Nanobody design against a Propionivibrio DUF5666 domain-containing protein

Target sequence: MRSLLLNALCATVFAFSATTALAADVKMVGVVEKIQLAPDGKSAKATLKDNKSGNSVVLSIGDDETLDKFKDKRIQVGDEIRARFDDAGGNNQSKSFRKTAGC

Starting nanobody, numbered sequentially along the chain: DVQLQASGGGSVQAGGSLRLSCVASQNISKNGMVGWYRQVPGSQRERVALIFHDDLLYAGSVEGRFTISRDNAKNSIYLQMNNLKPEDSAVYYCRAAGKRFYWGQGTQVTVSS

Backbone model:
């Protein structure tokens, strides 16, 4: 019984060291210019105008929480968003997409 | 639309250096996001270096060895790669501003032991 537990833990430890080099996500604050909800409601694209640069950045949205907020207009065009996304995957995959505090 | 073309790859021995260049077909915003990314076949693409606003972000595996820079007058982005290792072998891509999901041609870097 003790050897079976050690084997399971050792297998996970060996895989871990190769993944420690992952880069941090990109953070931005921008105003929503466009929301394009997919017909099945399981994904969307949101275009943010970056506050600091004025450039538009398209993010891919796949989390149910943000998608629900698009569907019921808790987030809409004109809202200011603090976002964090993975720029390396080729589609700017959103990991956090929240309205800024009302200041 | 902005087209980006990366160049300057090649074969080099471990410990060597290469300088990658990326030229944009149109003006890129001087404050826009610019970065270098790499991909080994069968793996996900990873960020190597990024300039966004005044922040520089490097992958941990290249920190201290690689330097990203930009020349807005030439619409160009550079990656100076020093002390190259075999695990740096990949196709390298540049990207500017996240408006497009287009990943033009990359440039192959091959580092021999």
């Amino acid at each position: 019984m003790r050897s079976l537990l050690l084997n399971a833990l050792c297998a996970t430890v060996f895989a871990f060291s190769a993944t420690t080099a992952l880069a941090a996500d990109v953070k931005m604050v921008g105003v929503v210019e466009k929301i394009q909800l997919a017909p099945d409601g399981k994904s969307a694209k949101a275009t943010l105008k970056d506050n600091k640069s004025g450039n538009s950045v398209v993010l891919s949205i796949g989390d149910d929480e943000t998608l629900d907020k698009f569907k019921d207009k808790r987030i809409q065009v004109g809202d200011e968003i603090r976002a964090r996304f993975d720029d390396a995957g080729g589609n700017n995959q959103s990991k956090s997409f929240r309205k800024t505090a009302g200041c | 639309d902005v087209q980006l073309q990366a160049s300057g790859g090649g074969s080099v021995q471990a410990g060597g250096s290469l300088r990658l260049s990326c030229v944009a077909s149109q003006n890129i915003s001087k404050n826009g996001m610019v970065g270098w990314y790499r991909q080994v076949p069968g793996s996900q693409r990873e960020r190597v270096a990024l300039i966004f606003h005044d922040d520089l972000l490097y992958a941990g595996s290249v920190e201290g060895r690689f330097t990203i820079s930009r020349d807005n007058a030439k619409n160009s982005i550079y990656l100076q790669m020093n002390n190259l290792k075999p695990e740096d072998s990949a196709v390298y891509y540049c990207r500017a501003a996240g408006k497009r999901f287009y990943w033009g041609q990359g440039t192959q870097v091959t580092v021999s032991s």

All structures and binding outcomes here are computed predictions, not measurements.

Design 1. The binder's Phe101, in CDR3, packs against the target's Lys45, Val58, Asn91 and Asn92, and the mutation is Phe101→Leu. All told, the variant is predicted to bind about as well as the starting nanobody, which remains the working design. Leucine only grazes the target's Asn92, so the ring's broad contact appears to add little at this stage.

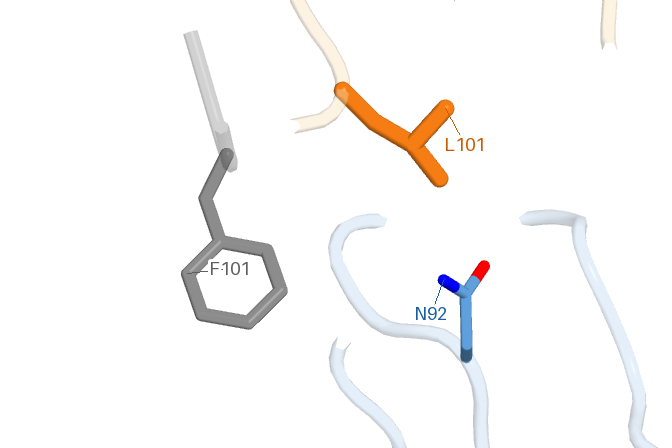
Phe101→Leu beside the target's Asn92, with the old binder laid onto the new pose; close-ups show old side chains in gray, new ones in orange and target residues in blue. The close-ups each come from a single predicted structure, whose polar contacts are dashed; only those that persist from model to model count as bonds in the text.

Design 2. Phe52→Ile changes a CDR2 residue that rests on the target's Val26 and Met28. This mutation yields a far looser binder in the prediction and is dropped. No reliable pose emerges. Isoleucine is also hydrophobic, but it is shorter and branches near the backbone, so it probably cannot cover this patch as a flat ring does.

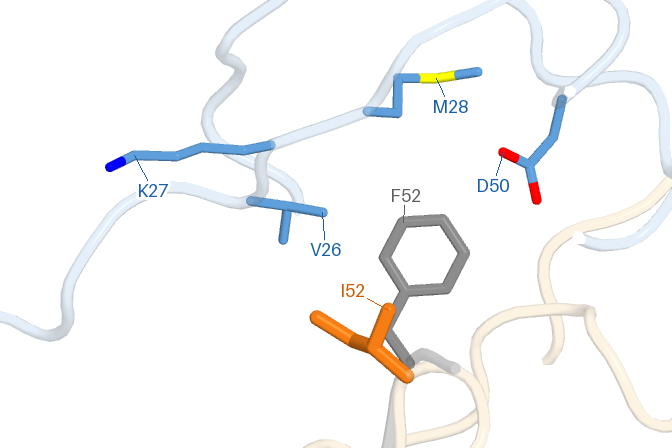
Phe52→Ile, overlaid on the earlier pose, with the target's Val26, Lys27, Met28 and Asp50.

Design 3. Phe101→Gly removes the CDR3 side chain that lies against the target's Lys45, Val58, Asn91 and Asn92. For this variant, modelled binding is about the same, and the working design stands. Glycine makes only a faint contact with the target's Gly90, again suggesting that the starting interface can do without the ring.

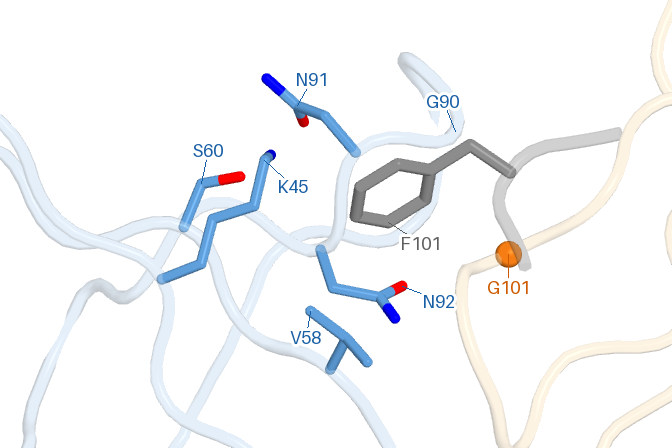
Phe101→Gly with the target's Lys45, Val58, Gly90, Asn91 and Asn92.

Design 4. Gly32→Ala in CDR1 comes with Gly98→Phe in CDR3. The binder's Gly32 brushes the target's Asn55, and its Gly98 brushes the target's Ser56, Val57 and Val58. The predicted verdict is an impaired binder, and neither mutation is kept. The model cannot place the variant with confidence. A bulky ring may crowd the target strand, although the pair does not isolate that effect.

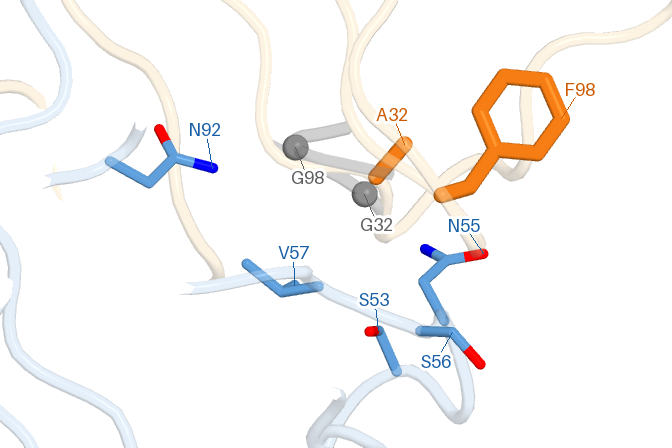
Gly98→Phe and Gly32→Ala, overlaid on the earlier pose, with the target's Asn55, Ser56 and Val57.

Design 5. Asn31→Tyr changes a CDR1 residue that packs on the target's Ser53. His53→Arg changes a CDR2 residue that hydrogen-bonds to the target's Asp50 and lies against both it and Lys52. Overall, the variant is predicted to bind more strongly and becomes the working design. The binder's Arg53 forms a salt bridge with the target's Asp50 and packs on Lys52 despite their like charges. The binder's Tyr31 lightly touches the target's Asn55, while its Ser29 loses a hydrogen bond to that residue. The salt bridge is a plausible source of the gain, but either mutation could contribute.

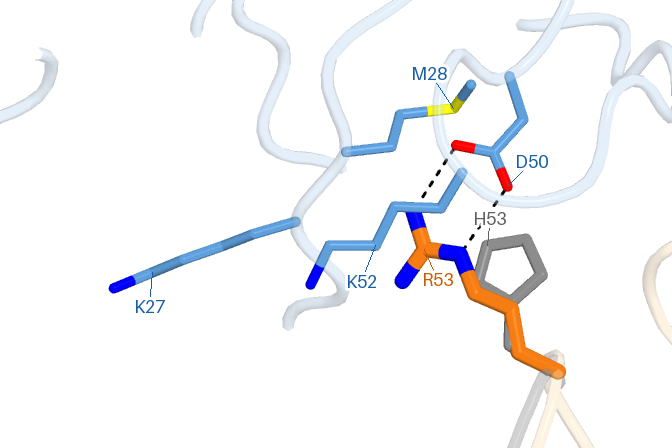
His53→Arg with the target's Met28, Asp50 and Lys52, the old binder laid onto the new pose.

Design 6. Lys30→His alters a CDR1 residue that grazes the target's Asn55. Gly98→Gln alters the CDR3 glycine, which now shares a backbone hydrogen bond with the target's Val58. Applied together, they give a binder expected to be looser than the working design and are set aside. The binder's His30 keeps the light contact, while its Gln98 packs on the target's Ser56 and lacks the backbone bond. A side chain here may hold the two backbones apart.

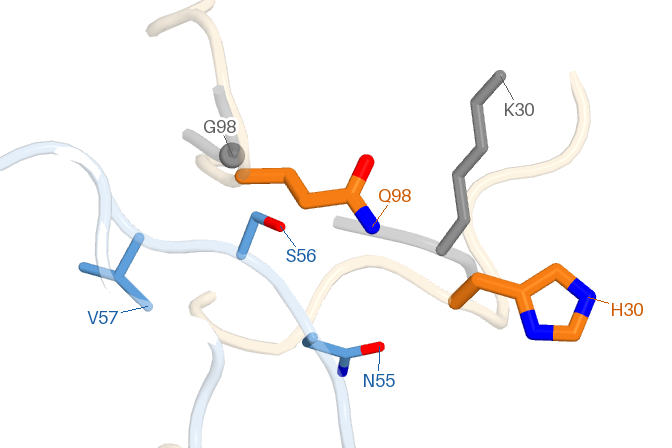
Gly98→Gln and Lys30→His with the target's Asn55, Ser56 and Val57.

Design 7. Arg53→Tyr replaces the binder's salt-bridge partner for the target's Asp50. Arg95→Gln replaces a CDR3 residue that hydrogen-bonds to the target's Asn92 and the backbone of Gly90. The computed interface binds far worse, so both arginines stay. No dependable pose is found. Losing positive, hydrogen-bonding groups at separate parts of the site could explain this, though their shares are unknown.

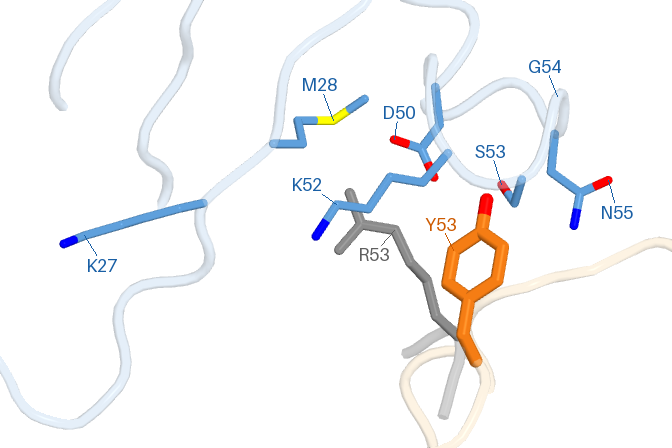
Arg53→Tyr, overlaid on the earlier pose, with the target's Met28, Asp50, Lys52 and Ser53.

Design 8. Met33→Arg changes a CDR1 residue packed against the target's Val57, Phe85 and Asp87, and Phe101→Ser changes the ring on the target's Val58, Asn91 and Asn92. The prediction is a severely impaired binder, which is discarded. Its placement is uncertain. Since the binder earlier tolerated glycine at 101, suspicion falls on Arg33, which would put a charge against largely hydrophobic neighbors.

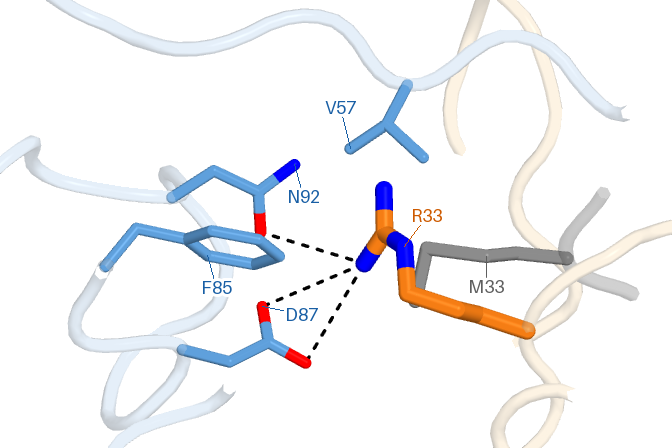
Met33→Arg with the target's Val57, Phe85, Asp87 and Asn92.

Design 9. Ile28→Leu alters a CDR1 residue with no lasting contact with the target. All told, this variant is expected to bind more strongly, and it becomes the working design. Leu28 makes no steady contact either, but the binder's framework Tyr37 now packs on the target's Gly89. The effect is presumably indirect, perhaps through the shape of CDR1.

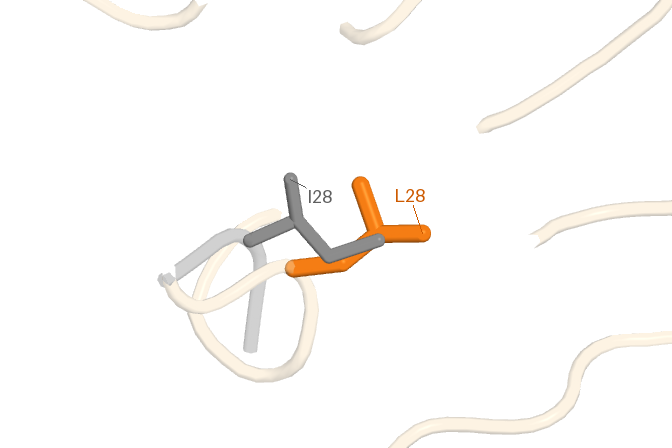
Ile28→Leu, with no target residue close enough to draw.

Design 10. Gly32→Arg changes the CDR1 glycine that skims the target's Asn55, and Leu57→Tyr changes a CDR2 residue without steady target contact. The pair yields a far looser binder in the model and is not adopted. There is no trustworthy pose. Arginine may be too large so near the target strand, but the tyrosine could also be responsible.

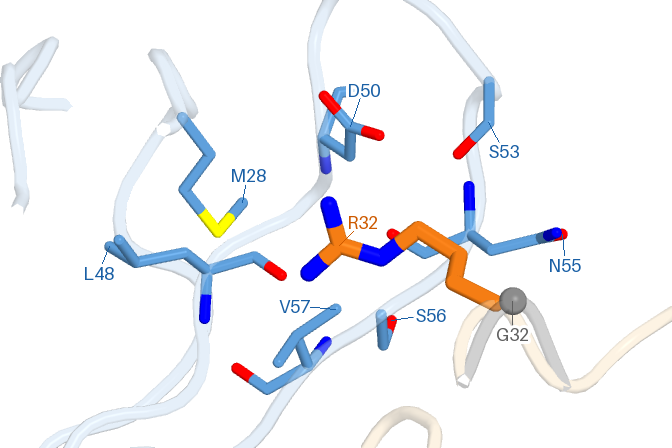
Gly32→Arg, overlaid on the earlier pose, with the target's Asp50, Asn55, Ser56 and Val57.

Design 11. Ser29→Phe replaces a CDR1 residue in slight contact with the target's Asn55. For this variant, the interface is predicted to bind better, and Phe29 joins the working design. The ring finds no steady partner on the target, and the binder's Lys99 stops packing on the target's Ser56. The contacts do not explain the gain.

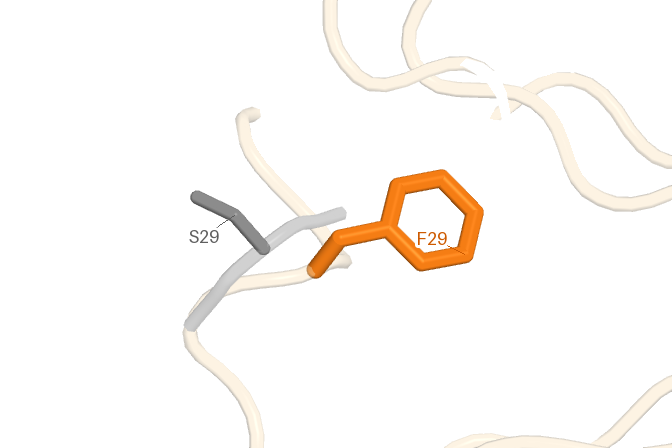
Ser29→Phe, with no target residue within drawing range.

Design 12. Gly32→Ala is paired with Arg53→Val. The binder's Gly32 now shares a backbone hydrogen bond with the target's Ser56, and its Arg53 bridges to the target's Asp50 and packs on Lys52. The computed verdict is a much poorer binder, leaving the working design unchanged. No convincing pose results. Short, uncharged valine cannot form the salt bridge, a likely cost, although alanine's part is not separated.

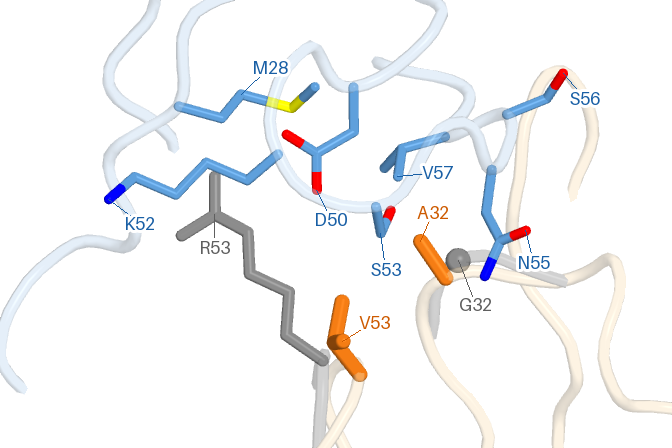
Arg53→Val and Gly32→Ala, overlaid on the earlier pose, with the target's Asp50, Lys52, Asn55 and Ser56.

Design 13. Arg53→Tyr and Gly98→Asn change the binder residues that form the salt bridge to the target's Asp50 and the backbone bond to its Val58. Taken together, the variant is predicted to bind far more weakly and is dropped. The binder's Tyr53 hydrogen-bonds to the target's Asp50 and packs on it, Lys52 and Ser53. Its Asn98 only grazes the target's Ser56, and its Lys99 loses a backbone hydrogen bond to the target's Thr47. New packing from the binder's Phe52 and Lys99, on the target's Val57 and Ser56 respectively, apparently cannot offset the lost charge pairing and backbone bonds.

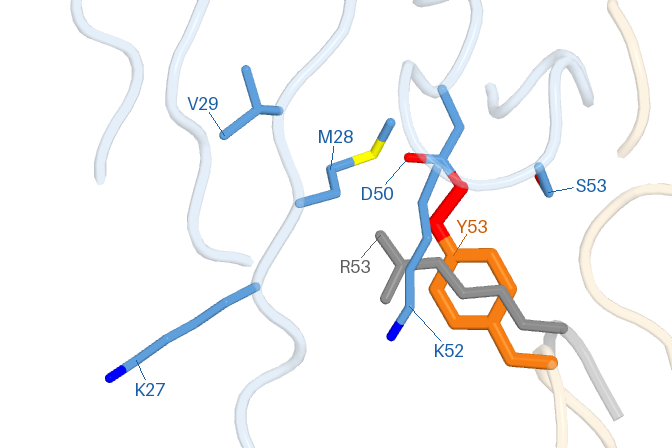
Arg53→Tyr with the target's Met28, Asp50, Lys52 and Ser53.

Design 14. Gly32→Ala, at the binder's backbone bond to the target's Ser56, comes with Leu56→Ile, at a CDR2 position with no steady target contact. These mutations yield a binder predicted to be tighter, and both enter the working design. Neither new residue touches the target consistently. The binder's Phe52 gains packing on the target's Val57, while its Tyr37 and Arg95 lose hydrogen bonds to the target's Asp87 backbone and Asn92 respectively. The contacts leave the gain unclear, but tolerance of alanine here suggests that its partner mutations drove the losses in designs 4 and 12.

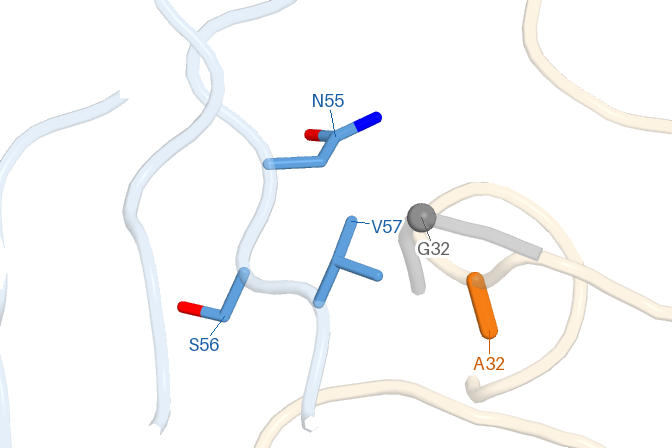
Gly32→Ala with the target's Asn55, Ser56 and Val57.

Design 15. Phe101→Glu puts an acid in place of the binder's ring on the target's Lys45, Val58, Asn91 and Asn92. The modelled interface binds far worse, so phenylalanine stays. Glu101 packs on the target's Gly90 and forms no salt bridge with Lys45. The binder's Tyr37 shifts from the target's Gly89 and Gly90 to Ala88, which the binder's Arg47 no longer packs on. Its Phe52 and Arg95 regain contacts with the target's Met28 and Asn92 respectively. Given the earlier tolerance of leucine and glycine, an unpaired charge may be the problem, or the ring may matter more by now.

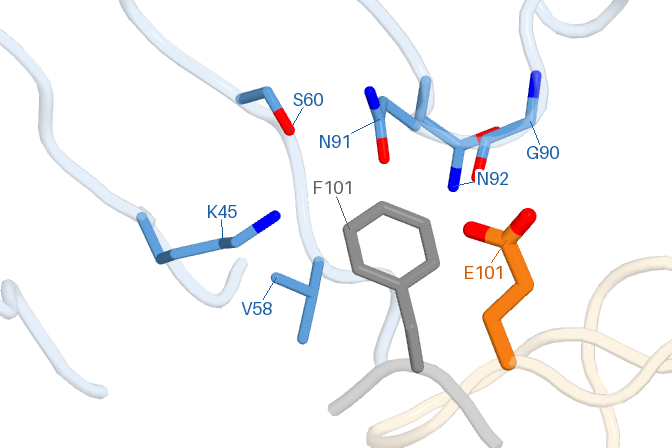
Phe101→Glu with the target's Lys45, Val58, Gly90, Asn91 and Asn92.

Design 16. Arg100→Thr changes a CDR3 residue that brushes the target's Val58, and Phe101→Trp enlarges the adjacent ring on the target's Lys45, Val58, Asn91 and Asn92. The predicted verdict is a greatly impaired binder, and neither mutation is retained. Both positions keep their contacts, and the binder's Lys99 gains packing on the target's Ser56. However, the binder's Arg47 loses its backbone bond and packing with the target's Ala88, and its Arg95 loses a salt bridge to the target's Asp87. Either mutation might nudge the binder away from this loop.

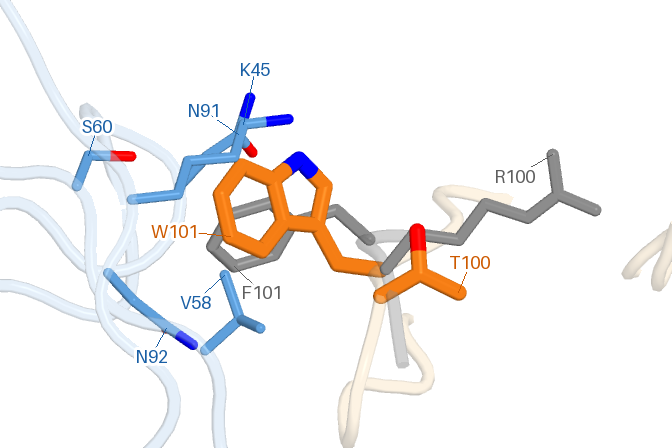
Phe101→Trp and Arg100→Thr with the target's Lys45, Val58, Asn91 and Asn92, the old binder laid onto the new pose.

Design 17. Arg53→Lys alters the binder's partner for the target's Asp50. Arg95→Gln alters the residue that bridges to the target's Asp87, packs on Gly90 and hydrogen-bonds to its backbone. All told, the variant is expected to bind far more weakly and is set aside. The binder adopts a different pose, with Lys53 making no steady contact and Gln95 hydrogen-bonding to the target's Gln36. A positive charge at 53 seems insufficient to hold the pose without Arg95, though lysine alone is untested.

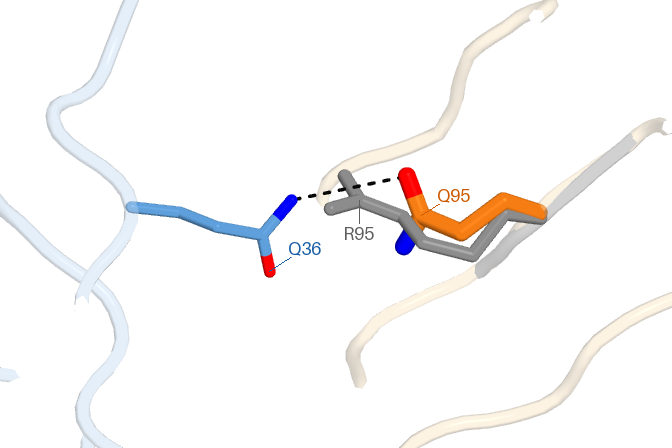
Arg95→Gln with the target's Gln36, the old binder laid onto the new pose.

Design 18. Tyr31→Trp enlarges the CDR1 ring on the target's Asn55, and Phe52→Asp replaces the CDR2 ring on the target's Val26 and Val57. Together they yield a far looser binder in the prediction, and the working design stands. The model settles on no firm pose. Aspartate suits these valines poorly, consistent with the need for a ring suggested by design 2, but tryptophan may contribute.

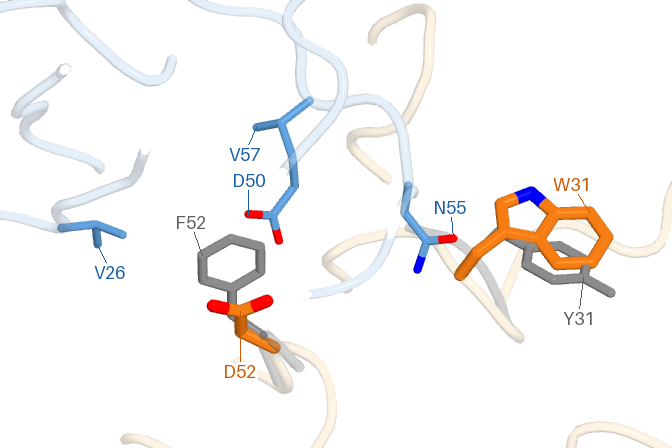
Phe52→Asp and Tyr31→Trp, overlaid on the earlier pose, with the target's Val26, Asp50, Asn55 and Val57.

The best overall is design 14, carrying Ile28→Leu, Ser29→Phe, Asn31→Tyr, Gly32→Ala, His53→Arg and Leu56→Ile. It is predicted to bind far better than the starting nanobody, with a confidently modelled interface.

Final sequence: DVQLQASGGGSVQAGGSLRLSCVASQNLFKYAMVGWYRQVPGSQRERVALIFRDDILYAGSVEGRFTISRDNAKNSIYLQMNNLKPEDSAVYYCRAAGKRFYWGQGTQVTVSS

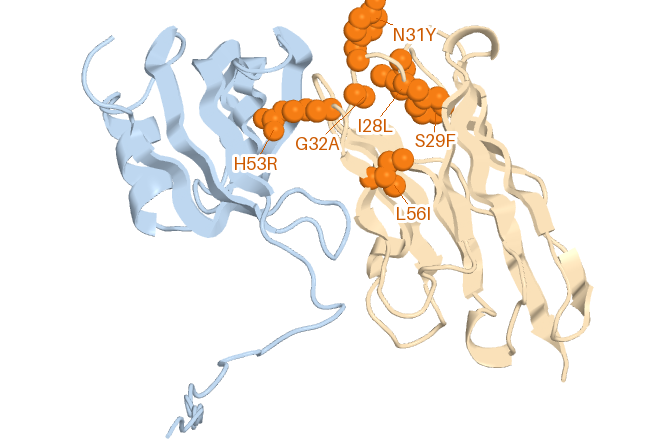
The final complex, with the target in pale blue, the binder in pale orange and side chains that differ from the start as orange spheres.

The predictions favor a binder that meets the target's acids with arginines: Arg53 at Asp50, and Arg47 and Arg95 at Asp87. The binder's Tyr37, Arg45 and Trp103 help hold the target loop from Asp87 to Gly90. Hydrophobic contact comes from the binder's Phe52, on the target's Val26 and Val57, and its Met33, on the target's Phe85. The binder's Gly98 and Lys99 make backbone hydrogen bonds to the target's Val58 and Thr47, and position 98 appears best left without a side chain. The binder's Tyr31 rests on the target's Asn55, while Leu28 and Phe29 help without steady contact.

The clearest mutations to avoid are isoleucine at binder position 52 and glutamate at 101, where phenylalanine is the safest choice. On evidence from paired mutations only, the predictions also disfavor replacing the binder's Arg53 or Arg95, enlarging Gly98, or putting a charge at 32, 33 or 52.